Designing a nanobody against a Bacteroidota GTP cyclohydrolase

The surface this nanobody covers on GTP cyclohydrolase from Bacteroidota is rich in aromatic side chains, spread over helices and loops and interspersed with polar groups. All structures and binding outcomes here come from computation, not measurement.

Target sequence: MAFIFPKTLEECFKQIDGFWHDSIKVKVKQWTEDEFSGKAHHGFGMWLRNNWQLWGGSRLSKYFNNLGIFHPDDMSGIILDSYHRYLTGKEIKLEEQINFYQEYWRNANEQNKKK

Starting nanobody: QVQLVETGGGSVQAGDSLTLSCAASERIDSILVLGWYRQVPGKEREPVAALAVRVDETNYADSVEGRFTISRDNAKNTMYLRMSSLKPEDTAVYYCAALVYSEDNLAPQYWGQGTQVTVSS

In silico complex, binder last:
Amino acid sequence: MAFIFPKTLEECFKQIDGFWHDSIKVKVKQWTEDEFSGKAHHGFGMWLRNNWQLWGGSRLSKYFNNLGIFHPDDMSGIILDSYHRYLTGKEIKLEEQINFYQEYWRNANEQNKKK
Amino acid sequence: QVQLVETGGGSVQAGDSLTLSCAASERIDSILVLGWYRQVPGKEREPVAALAVRVDETNYADSVEGRFTISRDNAKNTMYLRMSSLKPEDTAVYYCAALVYSEDNLAPQYWGQGTQVTVSS
């Protein structure tokens, strides 16, 4: 890859495509999105968060911040779900994904206010 | 489980070169991503270099690009970090790491124990 760190979701896909052997991609395509994300969260998802510096200060974390996503776990979740959709030829539906996480944090903030 | 062992650390002068080695307990041609990280006391561990094994492509942190080279020798089951034009700010504990395919966790990451590099001005 020509980039040290990806700056956008599309650049993430290009780097991830370089990591996986074709035989692994065939297996991944056979999983549901939830199965893929669940399997990946603590392994590959953790690598994404650390290697692409999603905890802050990177161009990729700023890309997500501009979309309204601030937690590294949410960033990696969007990357993983979107990659599976990309790999299986489905719509990314990024706005729906963003809305899901924003609603999650809005509800959590409302619970904190009531405490 | 993959075991990784770093060697080659030491004390050098600014401008010197040093090569770190990382021996793996499994074939490195089956590893997804090989990498080097470093940690200065009181700071978080930071990525330095990465090698995507399938496509044989490399990425570097801005602070080391042009000075450091990650490479591997599959026959020796060993990854390397060649560091040239070393600066005092390169002083750190250097860790090798491997991102390994696993159907259960998809790709857990394994770490070496680290090797100290000290660069004097």

Numbering is sequential along each chain, with no antibody scheme. Initially, the binder's CDR1 and CDR2 loops lie around target Phe19 and Trp20, while CDR3 reaches target Trp31, Phe44 and Trp47. Each trial makes replacements in the binder and is compared with the template, the best design so far.

Q: What follows from Tyr101 to Arg and Glu103 to Ser, both in CDR3?

A: The calculation strongly disfavors the pair, and no reliable pose emerges. Tyr101 rests against target Trp20 and Ile24, while Glu103 touches target Trp31 and hydrogen-bonds through its backbone to target Lys39. A charged arginine may suit that greasy patch poorly, but either replacement could be responsible.

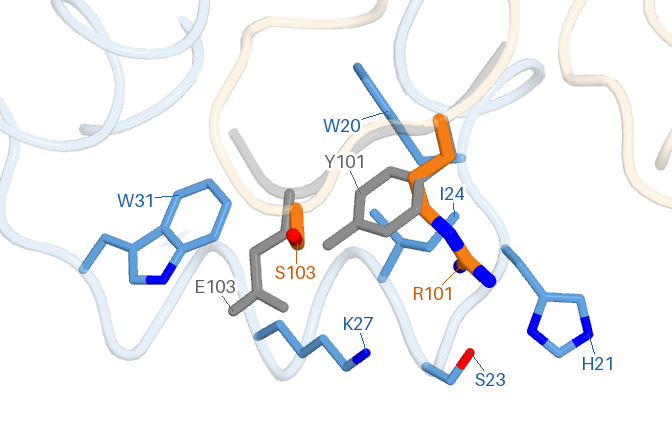
Tyr101 to Arg and Glu103 to Ser, overlaid on the template's pose near target Trp20, Ile24 and Trp31, with old side chains gray, new ones orange and target residues blue. Dashes in these pictures mark polar contacts in a single prediction; a bond that most other predictions lack is treated as absent in the text.

Q: How do Leu32 to Asn in CDR1 and Thr58 to Pro in CDR2 fare?

A: This variant is more likely to bind, by the model, and becomes the template. Asn32 keeps leucine's contact with target Trp20 and adds a hydrogen bond to the target's Phe19 backbone, a plausible benefit of its amide. Neither residue at 58 makes a steady contact, though proline could stiffen the loop. Elsewhere, binder Asp62 gains a salt bridge with target Arg59.

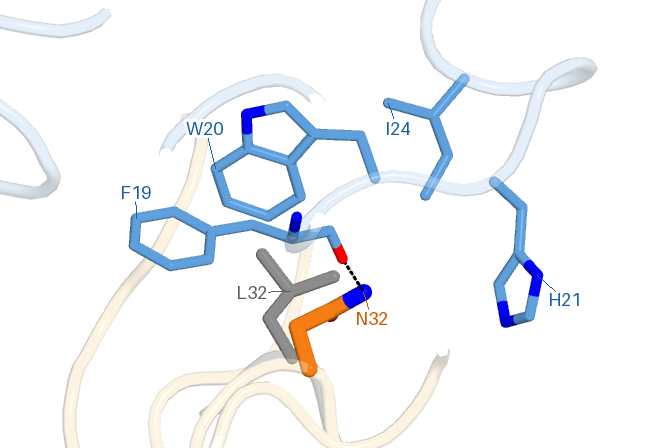
Leu32 to Asn beside target Phe19 and Trp20.

Q: What about Glu57 to Arg in CDR2 with Ser102 to Asn in CDR3?

A: The pair is computed to be favorable and is carried forward. Glu57 has no lasting partner, whereas arginine, a long hydrogen-bond donor, lies against target Gln15 and bonds to its side chain and backbone. Position 102 stays unengaged, so Arg57 is the likelier contributor, though it is not tested alone.

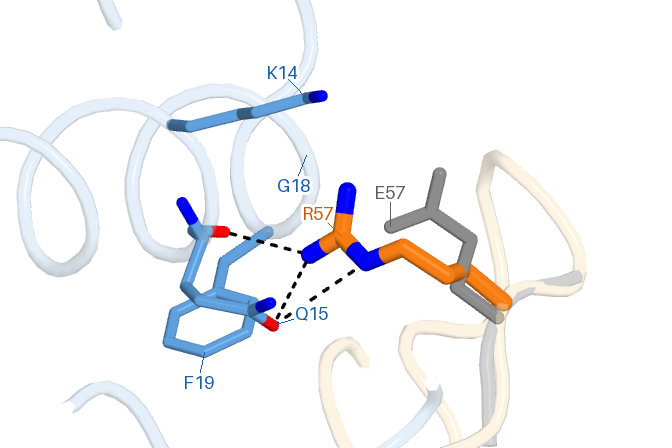
Glu57 to Arg near target Lys14 and Gln15.

Q: What happens with Asn32 to Ser in CDR1 and Ala107 to Leu in CDR3?

A: Binding becomes less likely, by the model. The shorter serine keeps the bond to target Phe19 but loses contact with target Trp20. Leu107 touches target Trp20 and Phe44 as alanine does, but lacks its backbone bond to Phe44, perhaps because extra bulk shifts the loop. The Asp62 salt bridge also disappears.

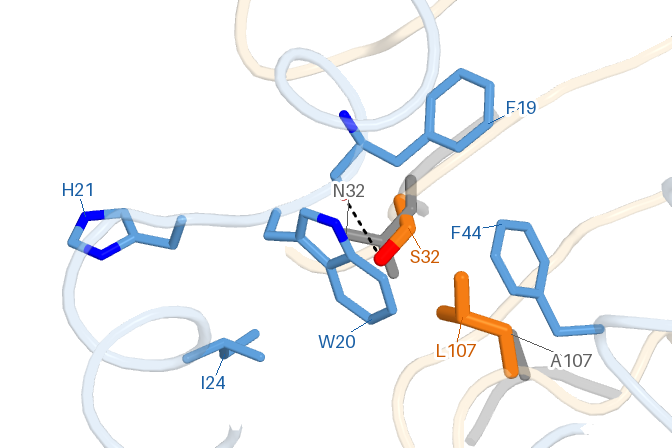
Asn32 to Ser and Ala107 to Leu around target Phe19, Trp20 and Phe44.

Q: How does Val55 to Thr in CDR2 compare?

A: It is strongly disfavored by the calculation. Both side chains sit against target Gly18, but threonine trades a methyl for a hydroxyl, which may be costly to bury. Nearby, binder Arg54 loses its packing against target Trp20, and Arg57 its bond to the target's Gln15 backbone.

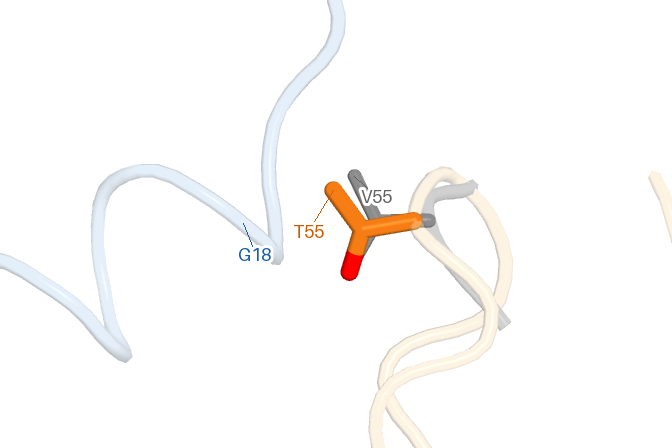
Val55 to Thr at target Gly18.

Q: What comes of Asp29 to Ser in CDR1, with Asn105 to Gln and Leu106 to Ile in CDR3?

A: The calculation favors the trio, making it the template. Asn105 only skims the target, whereas Gln105 and Ile106 both form backbone hydrogen bonds with target Phe44. Ile106 stays hydrophobic among target Trp31, Ala40 and Phe44, exchanging Phe36 for Lys39. Ser29 gives up a faint touch on target His21. CDR3 may be better seated, but no single replacement can be credited.

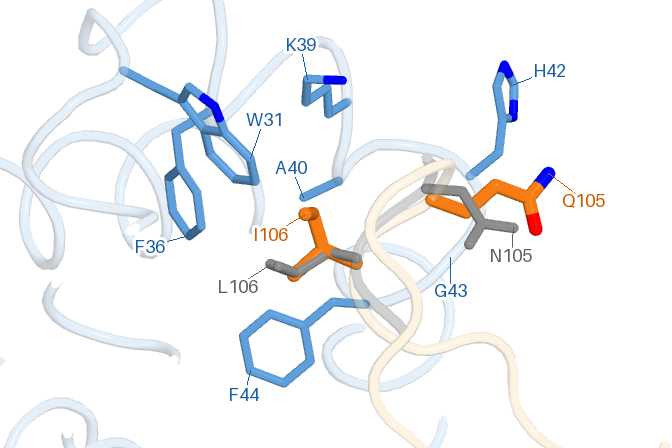
Asn105 to Gln and Leu106 to Ile near target Trp31, Lys39 and Phe44.

Q: What is the effect of Tyr101 to Phe and Asp104 to Glu in CDR3?

A: Together they are computed to be unfavorable. Phe101 preserves the contacts with target Trp20 and Ile24, and Glu104 grazes target Lys39 just as aspartate does. Binder Val33 and Tyr37 lose contact with target Trp47 and Asn50, respectively, but the replaced residues' own contacts do not explain the result.

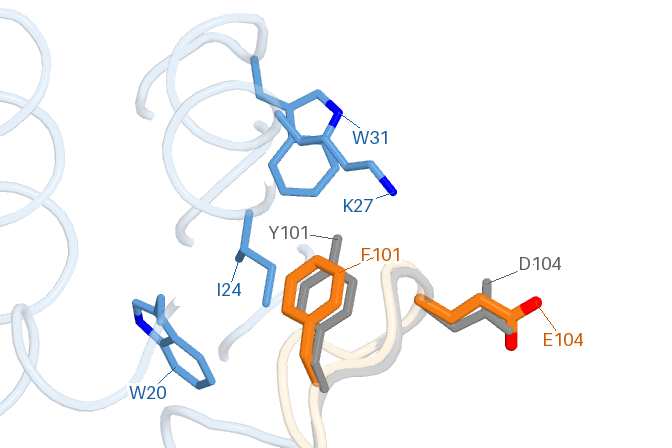
Tyr101 to Phe and Asp104 to Glu, with target Trp20, Ile24 and Lys27.

Q: How do Asn32 to His, Pro58 to Leu and Tyr101 to Leu, one in each CDR, fare?

A: The variant is far less likely to bind, by the model, which cannot place it reliably. It alters the amide bonded to target Phe19, the proline now resting on target Phe3, and the ring covering target Trp20 and Ile24. Their separate effects cannot be untangled.

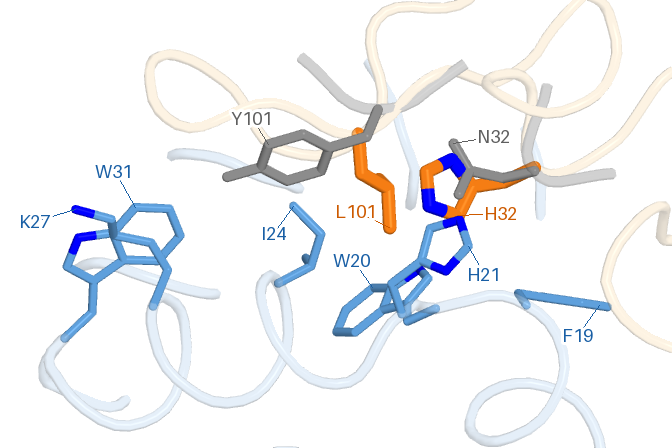
Asn32 to His and Tyr101 to Leu near target Phe19, Trp20 and Ile24.

Q: What does Val55 to Thr do in the current template?

A: It is again disfavored by the calculation, though less severely. Thr55 still meets target Gly18, but binder Arg57 lets go of target Gln15 and lies against target Phe3. Both threonine trials disturb Arg57, suggesting that valine helps position this part of CDR2.

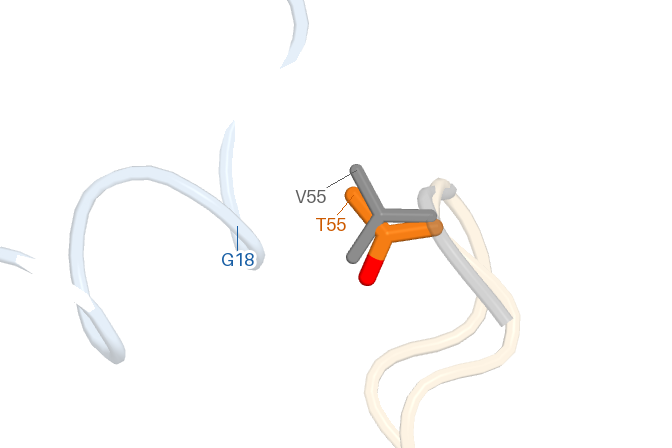
Val55 to Thr beside target Gly18.

Q: What about Asn32 to Tyr in CDR1, with Gln105 to Tyr and Ile106 to Leu in CDR3?

A: This set is computed to be highly unfavorable. Tyr32 touches target Trp20 but loses the bond to target Phe19. Tyr105 merely brushes the surface, and although Leu106 retains hydrophobic contacts, neither keeps its backbone bond to target Phe44. Leucine serves in earlier templates, so the bulky tyrosines are the likelier cause.

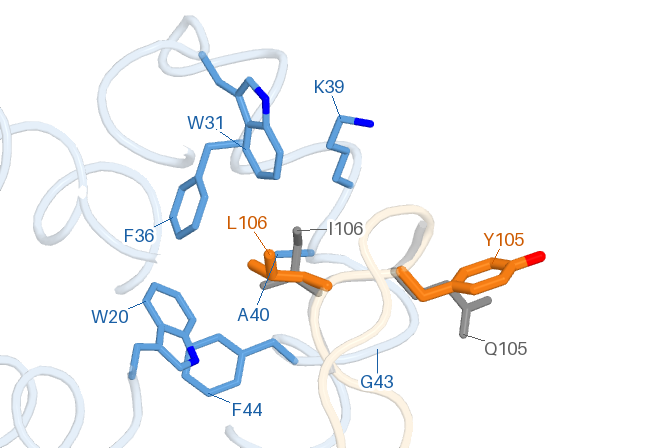
Gln105 to Tyr and Ile106 to Leu near target Trp31, Phe36 and Phe44.

Q: What follows from Asp104 to Ala and Gln109 to Arg in CDR3?

A: The calculation strongly disfavors them and finds no convincing pose. Asp104 only grazes target Lys39, while Gln109 lies against target Trp47. Removing a negative charge and adding a positive one might be unwelcome near the target's lysines, but that is conjecture.

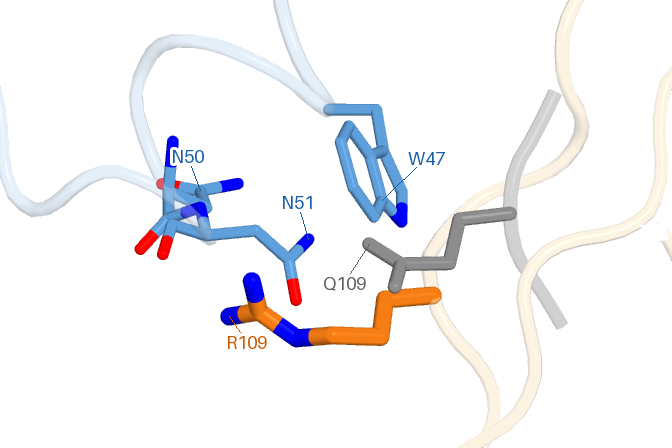
Gln109 to Arg near target Trp47, Asn50 and Asn51.

Q: How do Ser29 to Ile in CDR1 and Gln109 to Leu in CDR3 compare?

A: By the model, binding is much less likely. Ile29 gains just a glancing contact with target His21, and Leu109 meets target Trp47 as glutamine does. Binder Tyr37 loses contact with target Asn50. These small shifts hardly explain so large a decline.

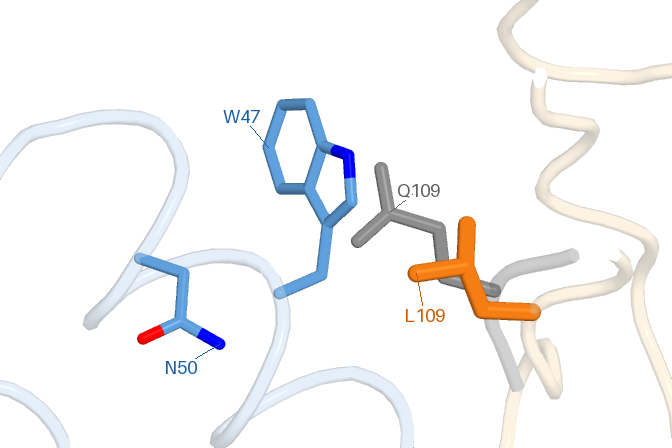
Gln109 to Leu beside target Trp47 and Asn50.

Q: What happens with Pro108 to Tyr in CDR3?

A: It is favored by the calculation and joins the template. Proline skims target Gly43, and tyrosine has no steady partner, so the benefit appears indirect. Removing proline's backbone constraint may let its neighbors settle: Gln105 now meets target Gly43, Ile106 reaches target Trp20, and Gln109 hydrogen-bonds to target Trp47.

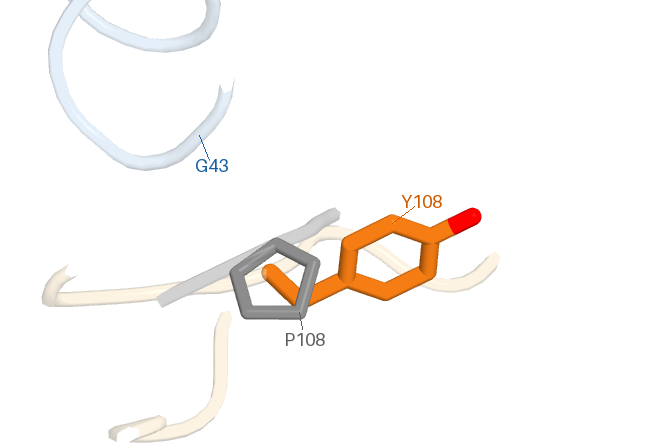
Pro108 to Tyr near target Gly43.

Q: What is the effect of Ile106 to Glu in CDR3?

A: The replacement is computed to be very unfavorable, leaving no dependable pose. Isoleucine nestles among target Trp20, Trp31, Phe36, Lys39, Ala40 and Phe44. Burying a carboxylate in this largely nonpolar pocket probably costs more than the lysine could repay.

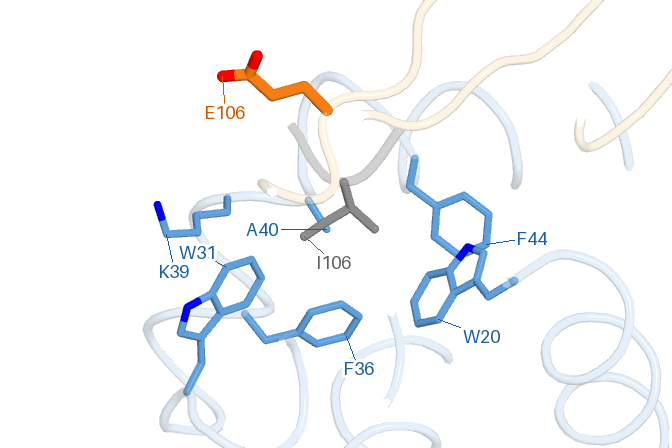
Ile106 to Glu among target Trp20, Trp31, Phe36 and Phe44.

Q: How do Arg57 to Gln in CDR2 and Leu99 to Ala in CDR3 fare?

A: The pair is far less likely to bind, by the model, and its placement is uncertain. Glutamine may fall short of arginine's reach to target Phe3 and Gln15, while alanine could leave a gap where leucine meets target Phe44 and Trp47. Either loss might matter.

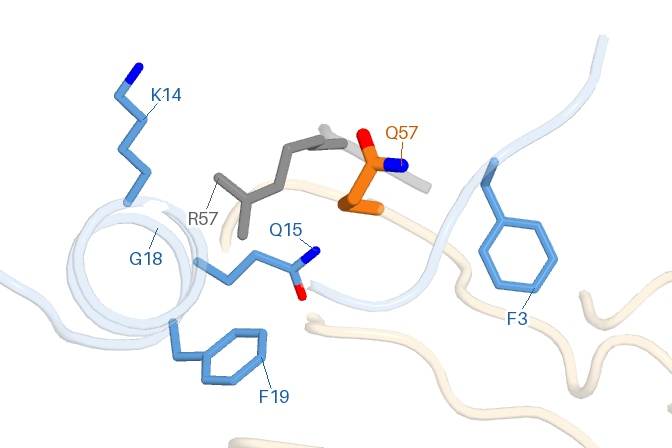
Arg57 to Gln near target Phe3 and Gln15.

Q: What comes of Tyr101 to Ile in CDR3?

A: The calculation strongly disfavors it. Ile101 leaves target Trp20 and Ile24 for target Phe44, and binder Asn32 and Arg54 also lose their packing against Trp20. A new salt bridge between binder Asp104 and target Lys27 does not compensate. Hydrophobicity alone seems insufficient here, and tyrosine's shape probably matters.

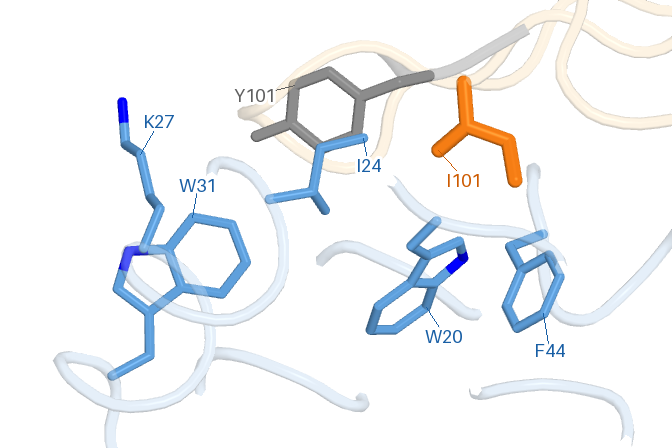
Tyr101 to Ile with target Trp20, Ile24 and Phe44.

Q: What about Arg54 to Lys and Asn59 to Ser in CDR2, with Ile106 to Trp in CDR3?

A: They are computed to be highly unfavorable, and none of the new residues holds a steady contact. Gone are Arg54's bonds to the target backbone at Asp17 and Trp20, Asn59's bond to the backbone of target Ile4, and Ile106's pocket contacts. Lysine and serine offer fewer bonding groups, and tryptophan may be too large, but the causes are inseparable.

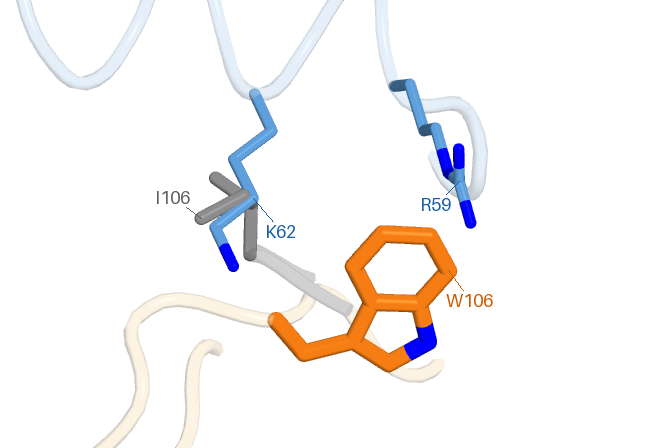
Ile106 to Trp, with the template overlaid on the variant's pose near target Arg59 and Lys62.

Q: How do Ala107 to Thr and Gln109 to Asn in CDR3 compare?

A: This variant is less likely to bind, by the model. Thr107 still touches target Trp20 and Phe44, with a side-chain bond to the Phe44 backbone replacing alanine's backbone bond. The shorter Asn109 loses the hydrogen bond to target Trp47 and scarcely reaches it. Binder Glu103 also loses its bond to target Lys39.

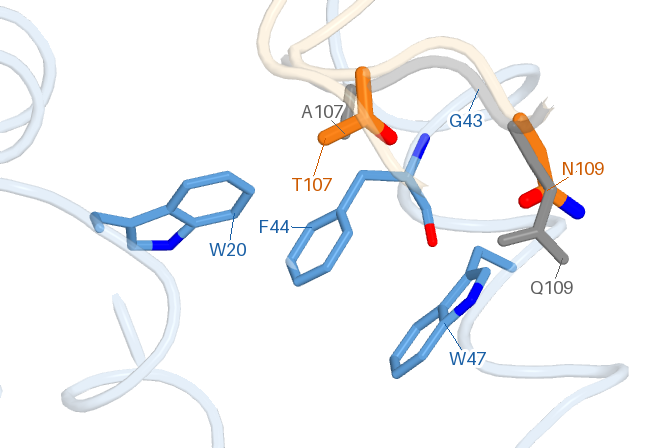
Ala107 to Thr and Gln109 to Asn near target Phe44 and Trp47.

The best design overall is the template formed by Pro108 to Tyr, also carrying Ser29, Asn32, Arg57, Pro58, Asn102, Gln105 and Ile106. It is predicted to be far more likely to bind than the start, with a confidently modelled interface.

Final nanobody: QVQLVETGGGSVQAGDSLTLSCAASERISSINVLGWYRQVPGKEREPVAALAVRVDRPNYADSVEGRFTISRDNAKNTMYLRMSSLKPEDTAVYYCAALVYNEDQIAYQYWGQGTQVTVSS

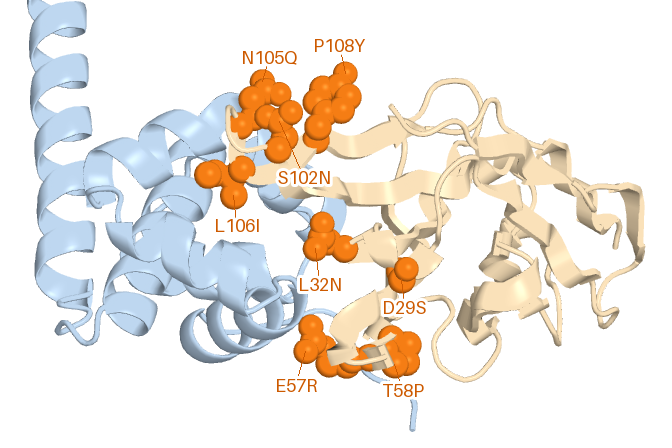
The final complex, with the target pale blue, the binder pale orange and side chains differing from the start as orange spheres.

Against this target, the predictions favor nonpolar packing edged with hydrogen bonds. In the binder's CDR3, that means a medium-sized hydrophobic residue at 106 for the aromatic pocket, Tyr101 over target Trp20 and Ile24, and Leu99 against target Phe44 and Trp47. Gln105 and a small Ala107 bond to the target's Phe44 backbone, Gln109 reaches target Trp47, and tyrosine is preferred to proline at 108.

Elsewhere, the favored design places a nonpolar Val55 on target Gly18 and hydrogen-bonding side chains at Asn32, Arg54, Arg57 and Asn59, each reaching the target's backbone. The binder's framework adds Tyr37 against target Asn51, Tyr60 along target Phe3 and Phe5, and Asp62 paired with target Arg59.

The clearest things to avoid, each computed alone, are glutamate at 106, isoleucine at 101 and threonine at 55. Bulky rings at 32, 105 or 106, larger residues at 107 and substitutes for Gln109 are disfavored only in combinations, so those warnings are less certain.